Interviewer: Our target is a DUF4398 domain-containing protein from Gammaproteobacteria: MKIYSGLIVLYLCVLGLGGCNQNSNQYLFSHPRRFHQILLRCASLPFSQAVANDQCRSAGLYMHSLIEAVGGDKLMYNPQAFGGDILQAEMDAGSLQIRVDALKKQIIQQPQDANLLDQLHLAEQALQQQQQKIEIMTRLAAINEGM

The starting design is a 70-residue minibinder: MTKKEEKQKKFDEFLEEQGLTREEFYELADSSKISAYDKFVLLEIVQGFDPDSVEYLPEFIKKLKKKKKK

Predicted starting complex, target first:
Amino acid sequence: MKIYSGLIVLYLCVLGLGGCNQNSNQYLFSHPRRFHQILLRCASLPFSQAVANDQCRSAGLYMHSLIEAVGGDKLMYNPQAFGGDILQAEMDAGSLQIRVDALKKQIIQQPQDANLLDQLHLAEQALQQQQQKIEIMTRLAAINEGM
Amino acid sequence: MTKKEEKQKKFDEFLEEQGLTREEFYELADSSKISAYDKFVLLEIVQGFDPDSVEYLPEFIKKLKKKKKK
């Protein structure tokens, strides 16, 4: 069973692979300065106007996707705990990197071992997913601090 | 009824349980000093309130009411 397949789909949905729209999740994730400009503009509006504004609605959906991917709701009520979650994710990524490096060394000695190659593939996927999680968490923490 | 419309209805039902109309909630949000982060969380909640992700929302409403204290 591929436990990580749902996480890969979730990250792709967060990135919004379906659009050329400048307000799409893919565009906003790739253009953090543009998102920052939108955030500042929308934050200055009365809430009733922001809710009715298409650009602000799209930015809100983007933010929600990031929040859901990493449990970012914690920033609303316990930002210190969320900071601890980032540190834990960074430590987990470090452990995964060590495992990836160790598997690569073992594969040099046994290059046709299918079990080692499968373990390396799974470890590399886990590392990539953890790095993406850290990137999202770091961006959310920066937004919450008022960048 | 779409999933988005179903979530909107559930959000209005949640507000009713809190003793708020949607308009009163908007006024509460406008009268409170909230971060840009919190405002964008609220924008999504209003557009697509998901009961399964609701556990932080009562605390957030409490936070808004606390900030309106003038």
């Amino acid at each position: 069973m591929k436990i990580y397949s749902g996480l890969i789909v979730l990250y792709l949905c967060v990135l919004g692979l379906g659009g050329c729209n400048q307000n799409s999740n893919q565009y906003l994730f790739s253009h953090p300065r543009r998102f920052h400009q939108i955030l500042l503009r929308c934050a200055s509006l009365p809430f009733s106007q922001a809710v009715a504004n298409d650009q602000c609605r799209s930015a809100g959906l983007y933010m929600h996707s990031l929040i859901e991917a990493v449990g970012g709701d914690k920033l609303m009520y316990n930002p210190q705990a969320f900071g601890g979650d980032i540190l834990q994710a960074e430590m987990d990524a470090g452990s995964l990197q060590i495992r990836v490096d160790a598997l690569k060394k073992q594969i040099i000695q046994q290059p046709q071992d299918a079990n080692l190659l499968d373990q390396l593939h799974l470890a590399e996927q886990a590392l990539q997913q953890q790095q993406q999680k850290i990137e999202i968490m770091t961006r959310l923490a920066a937004i919450n601090e008022g960048m | 009824m779409t999933k988005k419309e179903e979530k909107q209805k559930k959000f209005d039902e949640f507000l009713e349980e809190q003793g708020l109309t949607r308009e009163e909630f908007y006024e509460l949000a406008d009268s409170s000093k909230i971060s840009a982060y919190d405002k964008f969380v609220l924008l999504e909640i209003v557009q697509g309130f998901d009961p399964d992700s609701v556990e932080y929302l009562p605390e957030f409403i409490k936070k808004l009411k606390k900030k309106k204290k003038k």

Where do they meet?

Designer: The binder's third helix lies along a largely nonpolar surface that includes target L39, M63 and M76. Its second helix helps surround target F47, and its fourth reaches target M76 and Y77. Every structure and outcome here is computed, and none has been checked by experiment.

Interviewer: Round one changes the binder's T to S at position 2, Y to A at position 37 and L to Y at position 43. What happens?

Designer: Binder T2 has no lasting contact, Y37 sits among target M63, L75 and I143, and L43 meets target F47, A50 and V51. The set is predicted to be harmful, and no reliable pose emerges. Alanine may leave a cavity, or tyrosine may crowd its site.

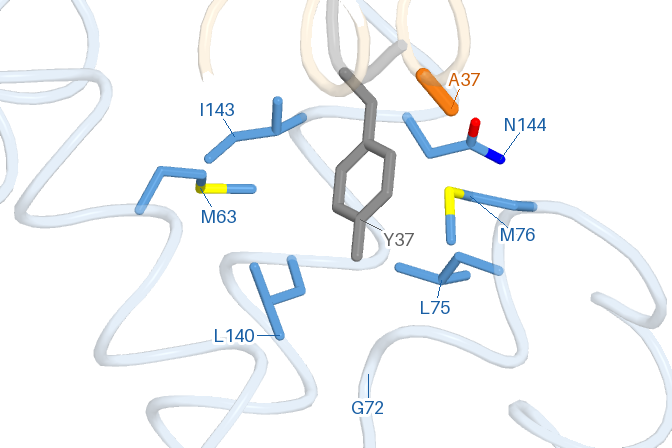
Y to A at position 37, old side chain gray and new orange, with target residues including M63, L75 and I143 in blue. Throughout, dashed lines are the polar contacts of just the one model drawn; the text counts only contacts that most of the models share.

Interviewer: What about Y to V at position 37, L to A at position 42 and L to F at position 43?

Designer: Binder Y37 fills the target's M63 pocket, and both leucines touch target F47. This is less likely to bind, by the model. Its placement is uncertain, but reshaping so much nonpolar surface could spoil the fit.

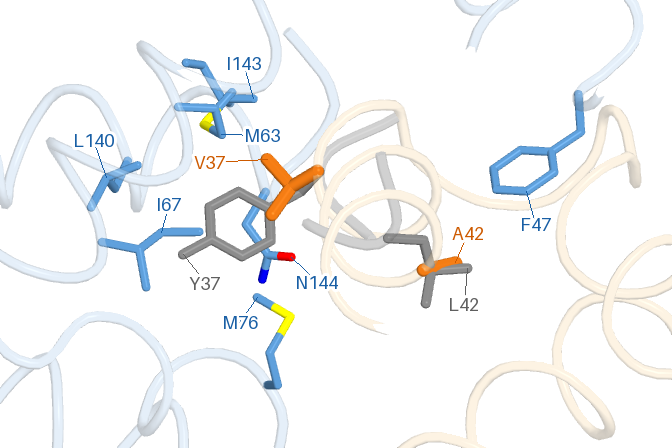
Y to V at position 37 and L to A at position 42, with target F47, M63 and I143.

Interviewer: And D to H at position 38, Q to N at position 47 and E to R at position 59?

Designer: Binder D38 grazes target M76, Q47 rests on target R57, and E59 has no regular partner. These substitutions are predicted to be helpful and enter the working design. Histidine lies more fully against target M76, a possible reason, while asparagine keeps the R57 contact and arginine stays free.

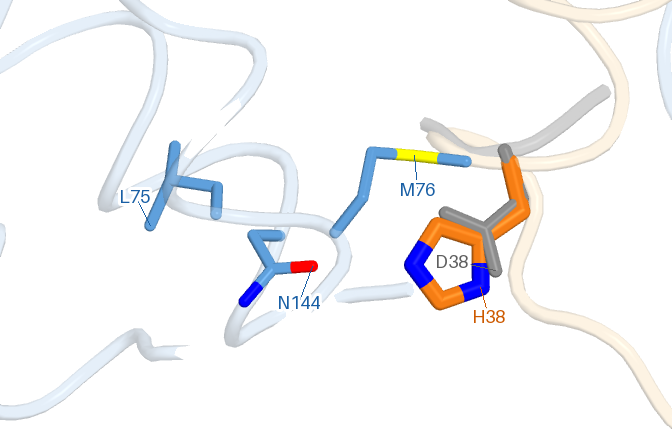
D to H at position 38, with target L75, M76 and N144.

Interviewer: Y to H at position 37, with L to K at position 43?

Designer: The old residues cover the target's M63 pocket and F47 patch. The pair is predicted to destabilize the complex greatly, leaving no dependable pose. Burying polar or charged groups in these greasy sites is probably costly.

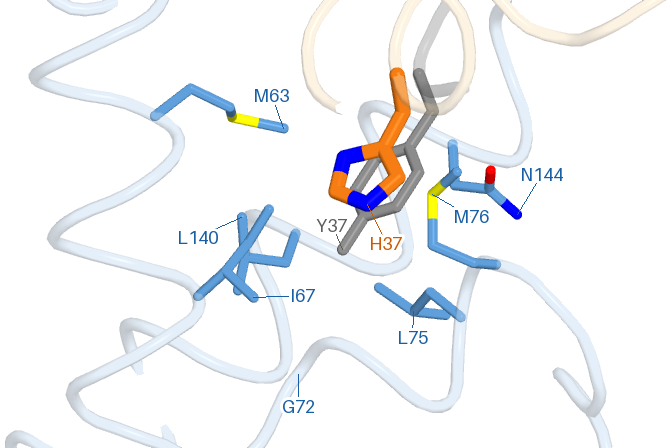
Y to H at position 37, with target M63, L75 and L140.

Interviewer: How about H to D at position 38, L to Y at position 43 and E to L at position 44?

Designer: Binder H38 touches target M76, L43 the F47 patch, and E44 target G60, L61 and H64. The model finds binding much less likely and cannot place the binder confidently. Tyrosine's bulk is again a suspect.

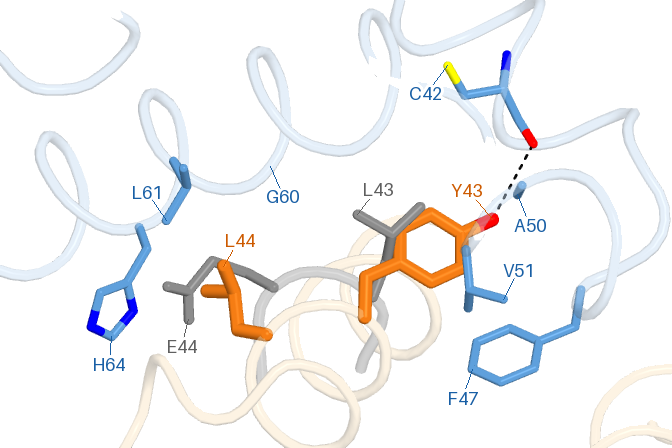
L to Y at position 43 and E to L at position 44, with target F47, V51 and H64.

Interviewer: In the second helix, F to Y at position 25, Y to S at position 26 and D to E at position 30?

Designer: All three touch target F47, and binder D30 hydrogen-bonds to its backbone. The round is predicted to be very harmful. No trustworthy pose results, but serine removes aromatic surface, and glutamate may be too long for that bond.

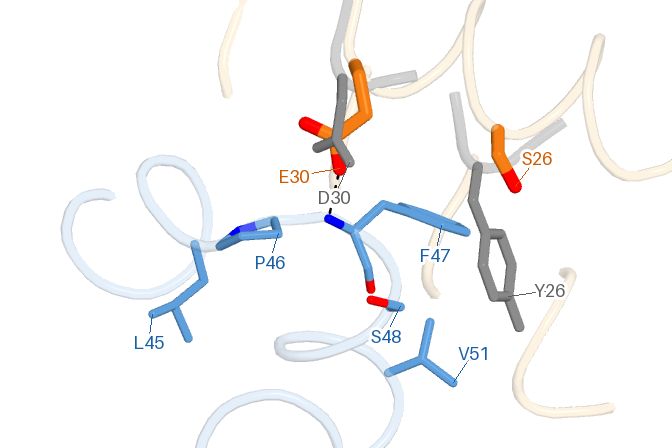
D to E at position 30 and Y to S at position 26, with target P46, F47 and S48.

Interviewer: H to D at position 38 again, now with E to H at position 44?

Designer: The outgoing residues lie against target M76 and H64, respectively. This is predicted to be harmless but brings no gain, so the working design stands. Aspartate only brushes M76, while the new histidine hydrogen-bonds to H64 and binder K63 bonds to the M76 backbone. Gains and losses may cancel.

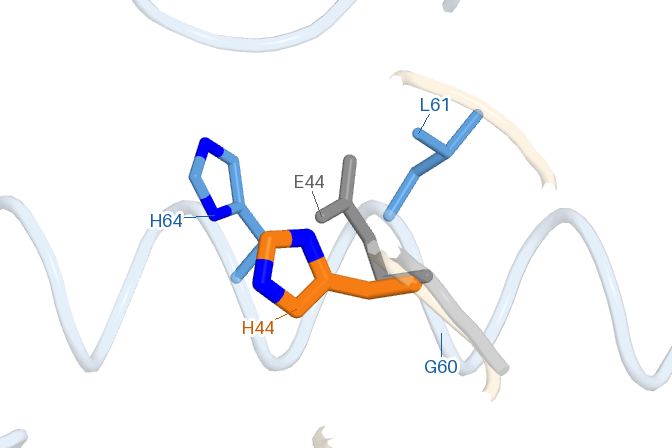
E to H at position 44, with target G60, L61 and H64.

Interviewer: Y to M at position 26, Y to N at position 37 and F to D at position 40?

Designer: Binder Y26 touches target F47 and S48, Y37 occupies the M63 pocket, and F40 lies among target L39, C42 and M63. Severe destabilization is predicted, without a credible pose. A carboxylate seems especially unsuited to that nonpolar groove.

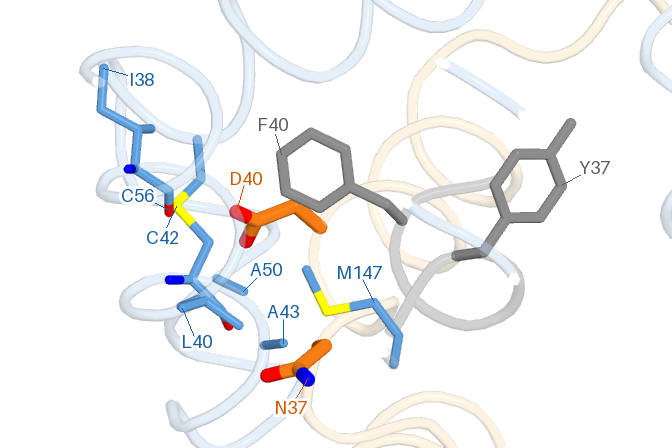
Y to N at position 37 and F to D at position 40, overlaid on the earlier pose, with target L40, C42 and A43.

Interviewer: What of V to F at position 41 and L to W at position 42?

Designer: The valine meets target M76, the leucine target F47. By the model, this variant is far less likely to bind. Its position is unresolved; perhaps the larger rings hold the helix away from the target.

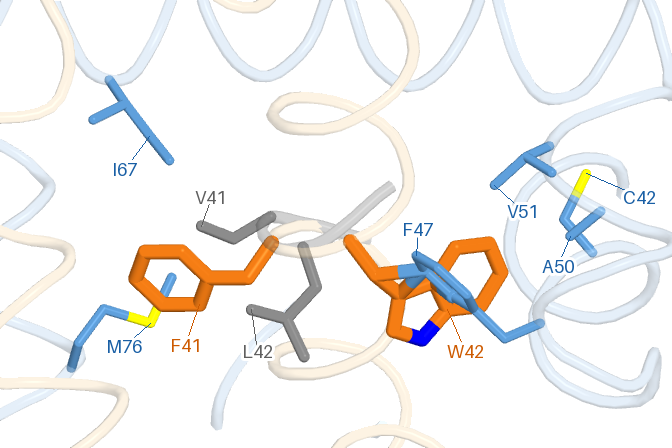
V to F at position 41 and L to W at position 42, with target F47, I67 and M76.

Interviewer: F to Q at position 25, A to M at position 36 and H to S at position 38?

Designer: The originals contact target F47, M147 and M76, in that order. Replacing them is predicted to be very harmful, with no clear docking. Losing two rings may cost useful packing.

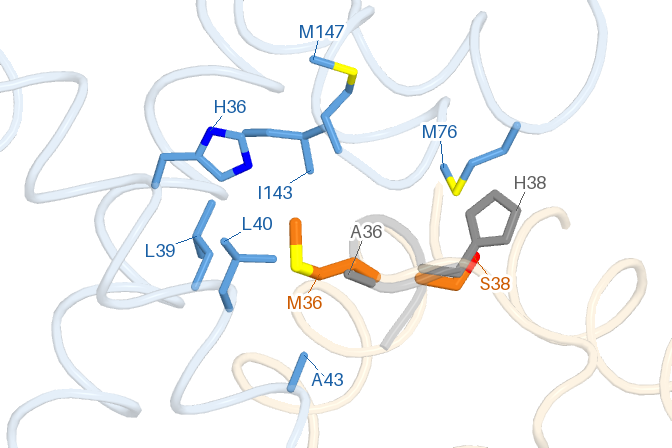
A to M at position 36 and H to S at position 38, with target L39, M76 and M147.

Interviewer: And F to W at position 25, K to F at position 39 and F to W at position 60?

Designer: Binder F25 and F60 touch target F47 and M76, while K39 hydrogen-bonds to the backbone of target A43 and L45. The set is predicted to destabilize the complex sharply. The pose is uncertain, but phenylalanine cannot make lysine's bonds, which may contribute.

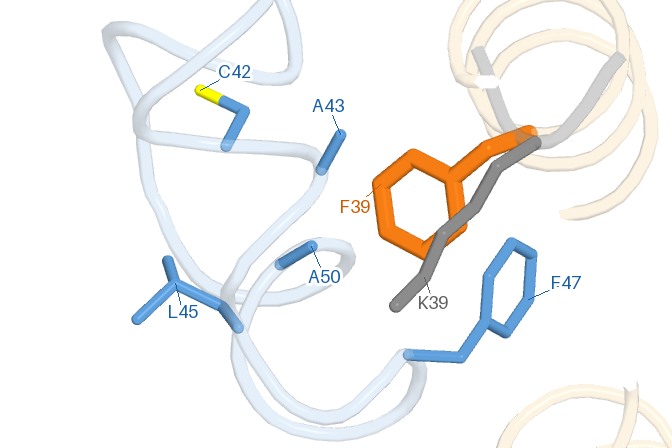
K to F at position 39, with target A43, L45 and F47.

Interviewer: K to W at position 4, E to N at position 44 and V to Y at position 46?

Designer: Binder K4 sits near the similarly charged target R57, E44 meets target G60, L61 and H64, and V46 touches target F47 and V51. This is predicted to be harmful. Tyrosine keeps valine's partners, but asparagine reaches only G60, and binder Y37 and H38 lose packing. That may outweigh any relief from charge repulsion.

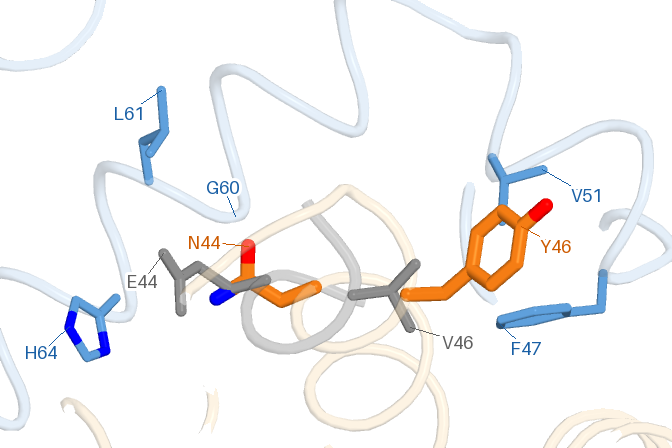
E to N at position 44 and V to Y at position 46, with target F47, V51 and G60.

Interviewer: A to L at position 36, Y to L at position 37 and E to P at position 55?

Designer: Binder A36 touches target M147, Y37 fills its pocket and bonds to the target G72 backbone, and E55 has no steady partner. The round is predicted to stabilize the complex greatly and becomes the working design. Binder L36 now reaches target L39 and L40, and L37 retains much of the pocket. Binder S35 and H38 gain hydrogen bonds to target N144 and the L75 backbone, suggesting a better seated helix. The proline makes no lasting contact but might stiffen its loop.

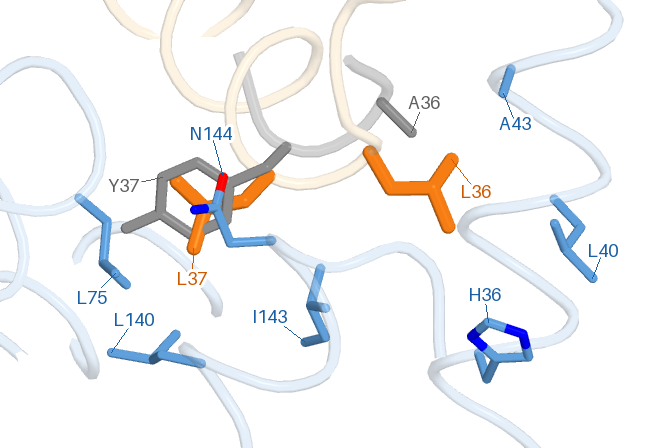
Y to L at position 37 and A to L at position 36, with target L40, L75 and N144.

Interviewer: L to Y at position 43, N to R at position 47 and F to L at position 60?

Designer: Binder L43 lies in the target's F47 patch, N47 bonds to the target V51 backbone, and F60 touches target M76. Binding becomes far less likely, by the model, with no settled pose. Crowding at position 43 could again contribute.

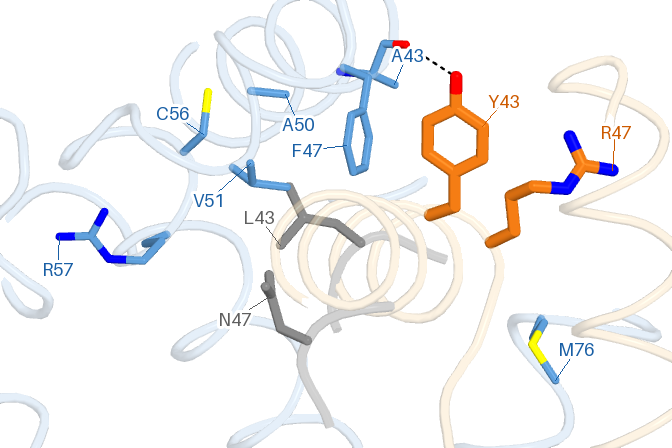
L to Y at position 43 and N to R at position 47, with target F47, V51 and R57.

Interviewer: F to M at position 25, A to N at position 29 and L to F at position 43?

Designer: All three border target F47, binder F25 only faintly. The combination is predicted to be very harmful, and its geometry is unreliable. Every variant with a ring at position 43 has lost ground, suggesting limited room, though always alongside other substitutions.

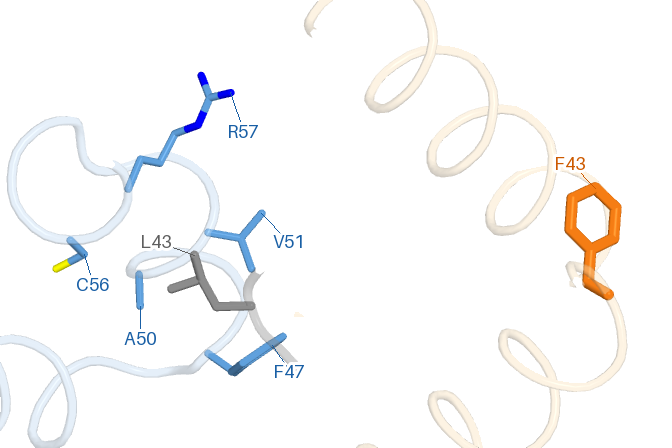
L to F at position 43, overlaid on the earlier pose, with target F47, A50 and V51.

Interviewer: What about L to A at position 36, with V to M at position 41?

Designer: The leucine contacts target L39 and L40, the valine target M76. The pair is predicted to destabilize the complex. Methionine adds target I67 and D73, but alanine touches only target M147, and binder L37 loses target L140. That hints at the value of binder L36 without isolating it.

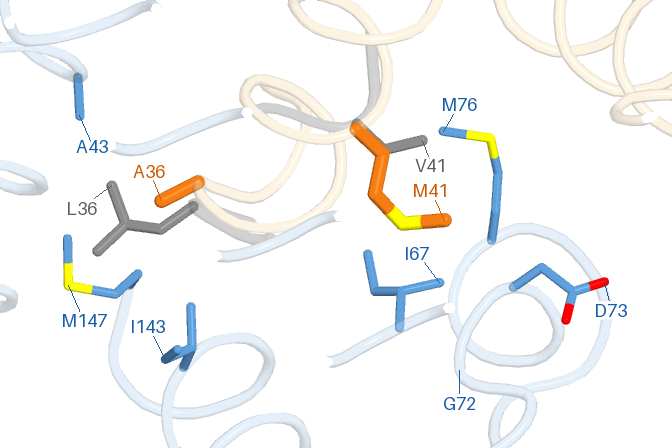
L to A at position 36 and V to M at position 41, with target I67, M76 and M147.

Interviewer: F to M at position 40 and L to I at position 43?

Designer: Binder F40 meets target L39, C42 and M63, while L43 spans the F47 patch and target C56 and R57. This is more likely to bind, by the model, and both substitutions join the working design. Methionine adds target C56 and A59, while isoleucine keeps target F47, A50 and V51. A flexible chain may follow the groove better than a ring.

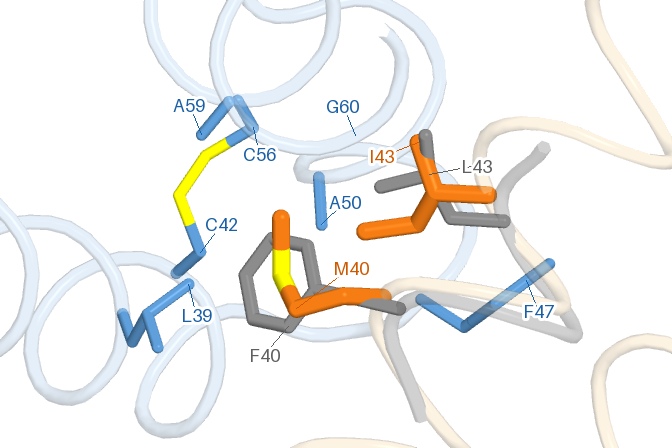
F to M at position 40 and L to I at position 43, with target F47, C56 and A59.

Interviewer: K to Y at position 4, S to V at position 35 and K to Y at position 39?

Designer: Binder K4 lies near target R57, S35 bonds to target N144, and K39 bonds to the target backbone. A large destabilization is predicted, with no convincing pose. Losing those polar anchors is a plausible cause.

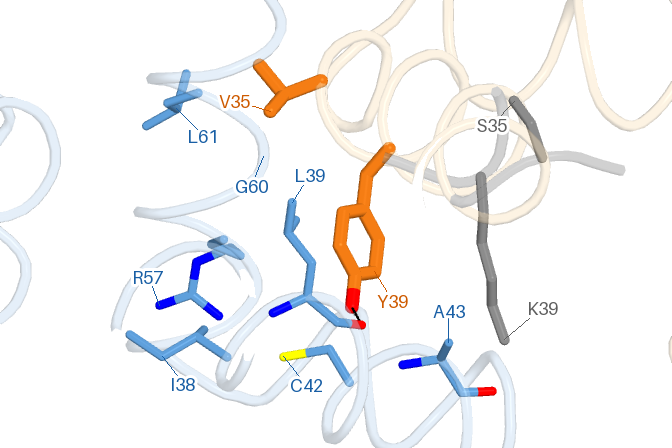
K to Y at position 39 and S to V at position 35, with target L39, C42 and A43.

Interviewer: L to V at position 37, K to E at position 39 and E to I at position 44?

Designer: Binder L37 occupies the M63 pocket, K39 bonds to target A43 and L45, and E44 reaches target H64. The round is predicted to be very harmful. Valine loses target L75 and L140, glutamate lacks the backbone bonds, and isoleucine loses H64. Each loss may matter.

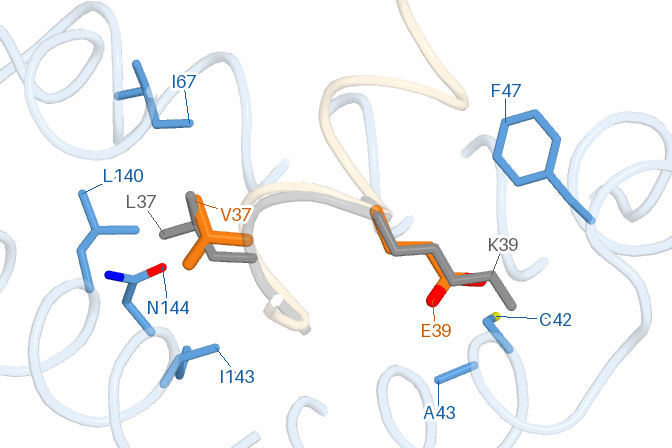
L to V at position 37 and K to E at position 39, with target A43, F47 and L140.

Interviewer: Which design comes out best?

Designer: The working design carrying rounds three, thirteen and seventeen, which the model finds far more likely to bind than the start: MTKKEEKQKKFDEFLEEQGLTREEFYELADSSKISLLHKMVLIEIVNGFDPDSVPYLPRFIKKLKKKKKK

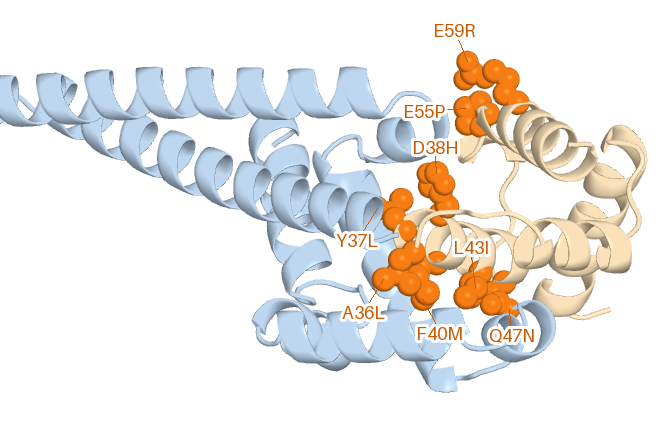
The whole final complex, target pale blue and binder pale orange, with side chains that differ from the start as orange spheres.

Interviewer: So what does this target want from a binder?

Designer: The predictions favor medium-sized nonpolar side chains along the binder's third helix: L36 against target L39, L37 in the M63 pocket, M40 beside target C42 and C56, and I43 against target F47 and V51. Binder F25, Y26, A29 and L42 help enclose target F47, while H38, V41 and F60 cover target M76. They also favor keeping hydrogen bonds from binder D30, H38, K39 and N47 to the target backbone, and from S35 to target N144.

Because substitutions come in groups, rules for single positions remain inferences. Still, the predictions argue against rings or charge at binder position 43, small or polar residues at 37, an acid at 40, large rings at both 41 and 42, and giving up the lysine at 39.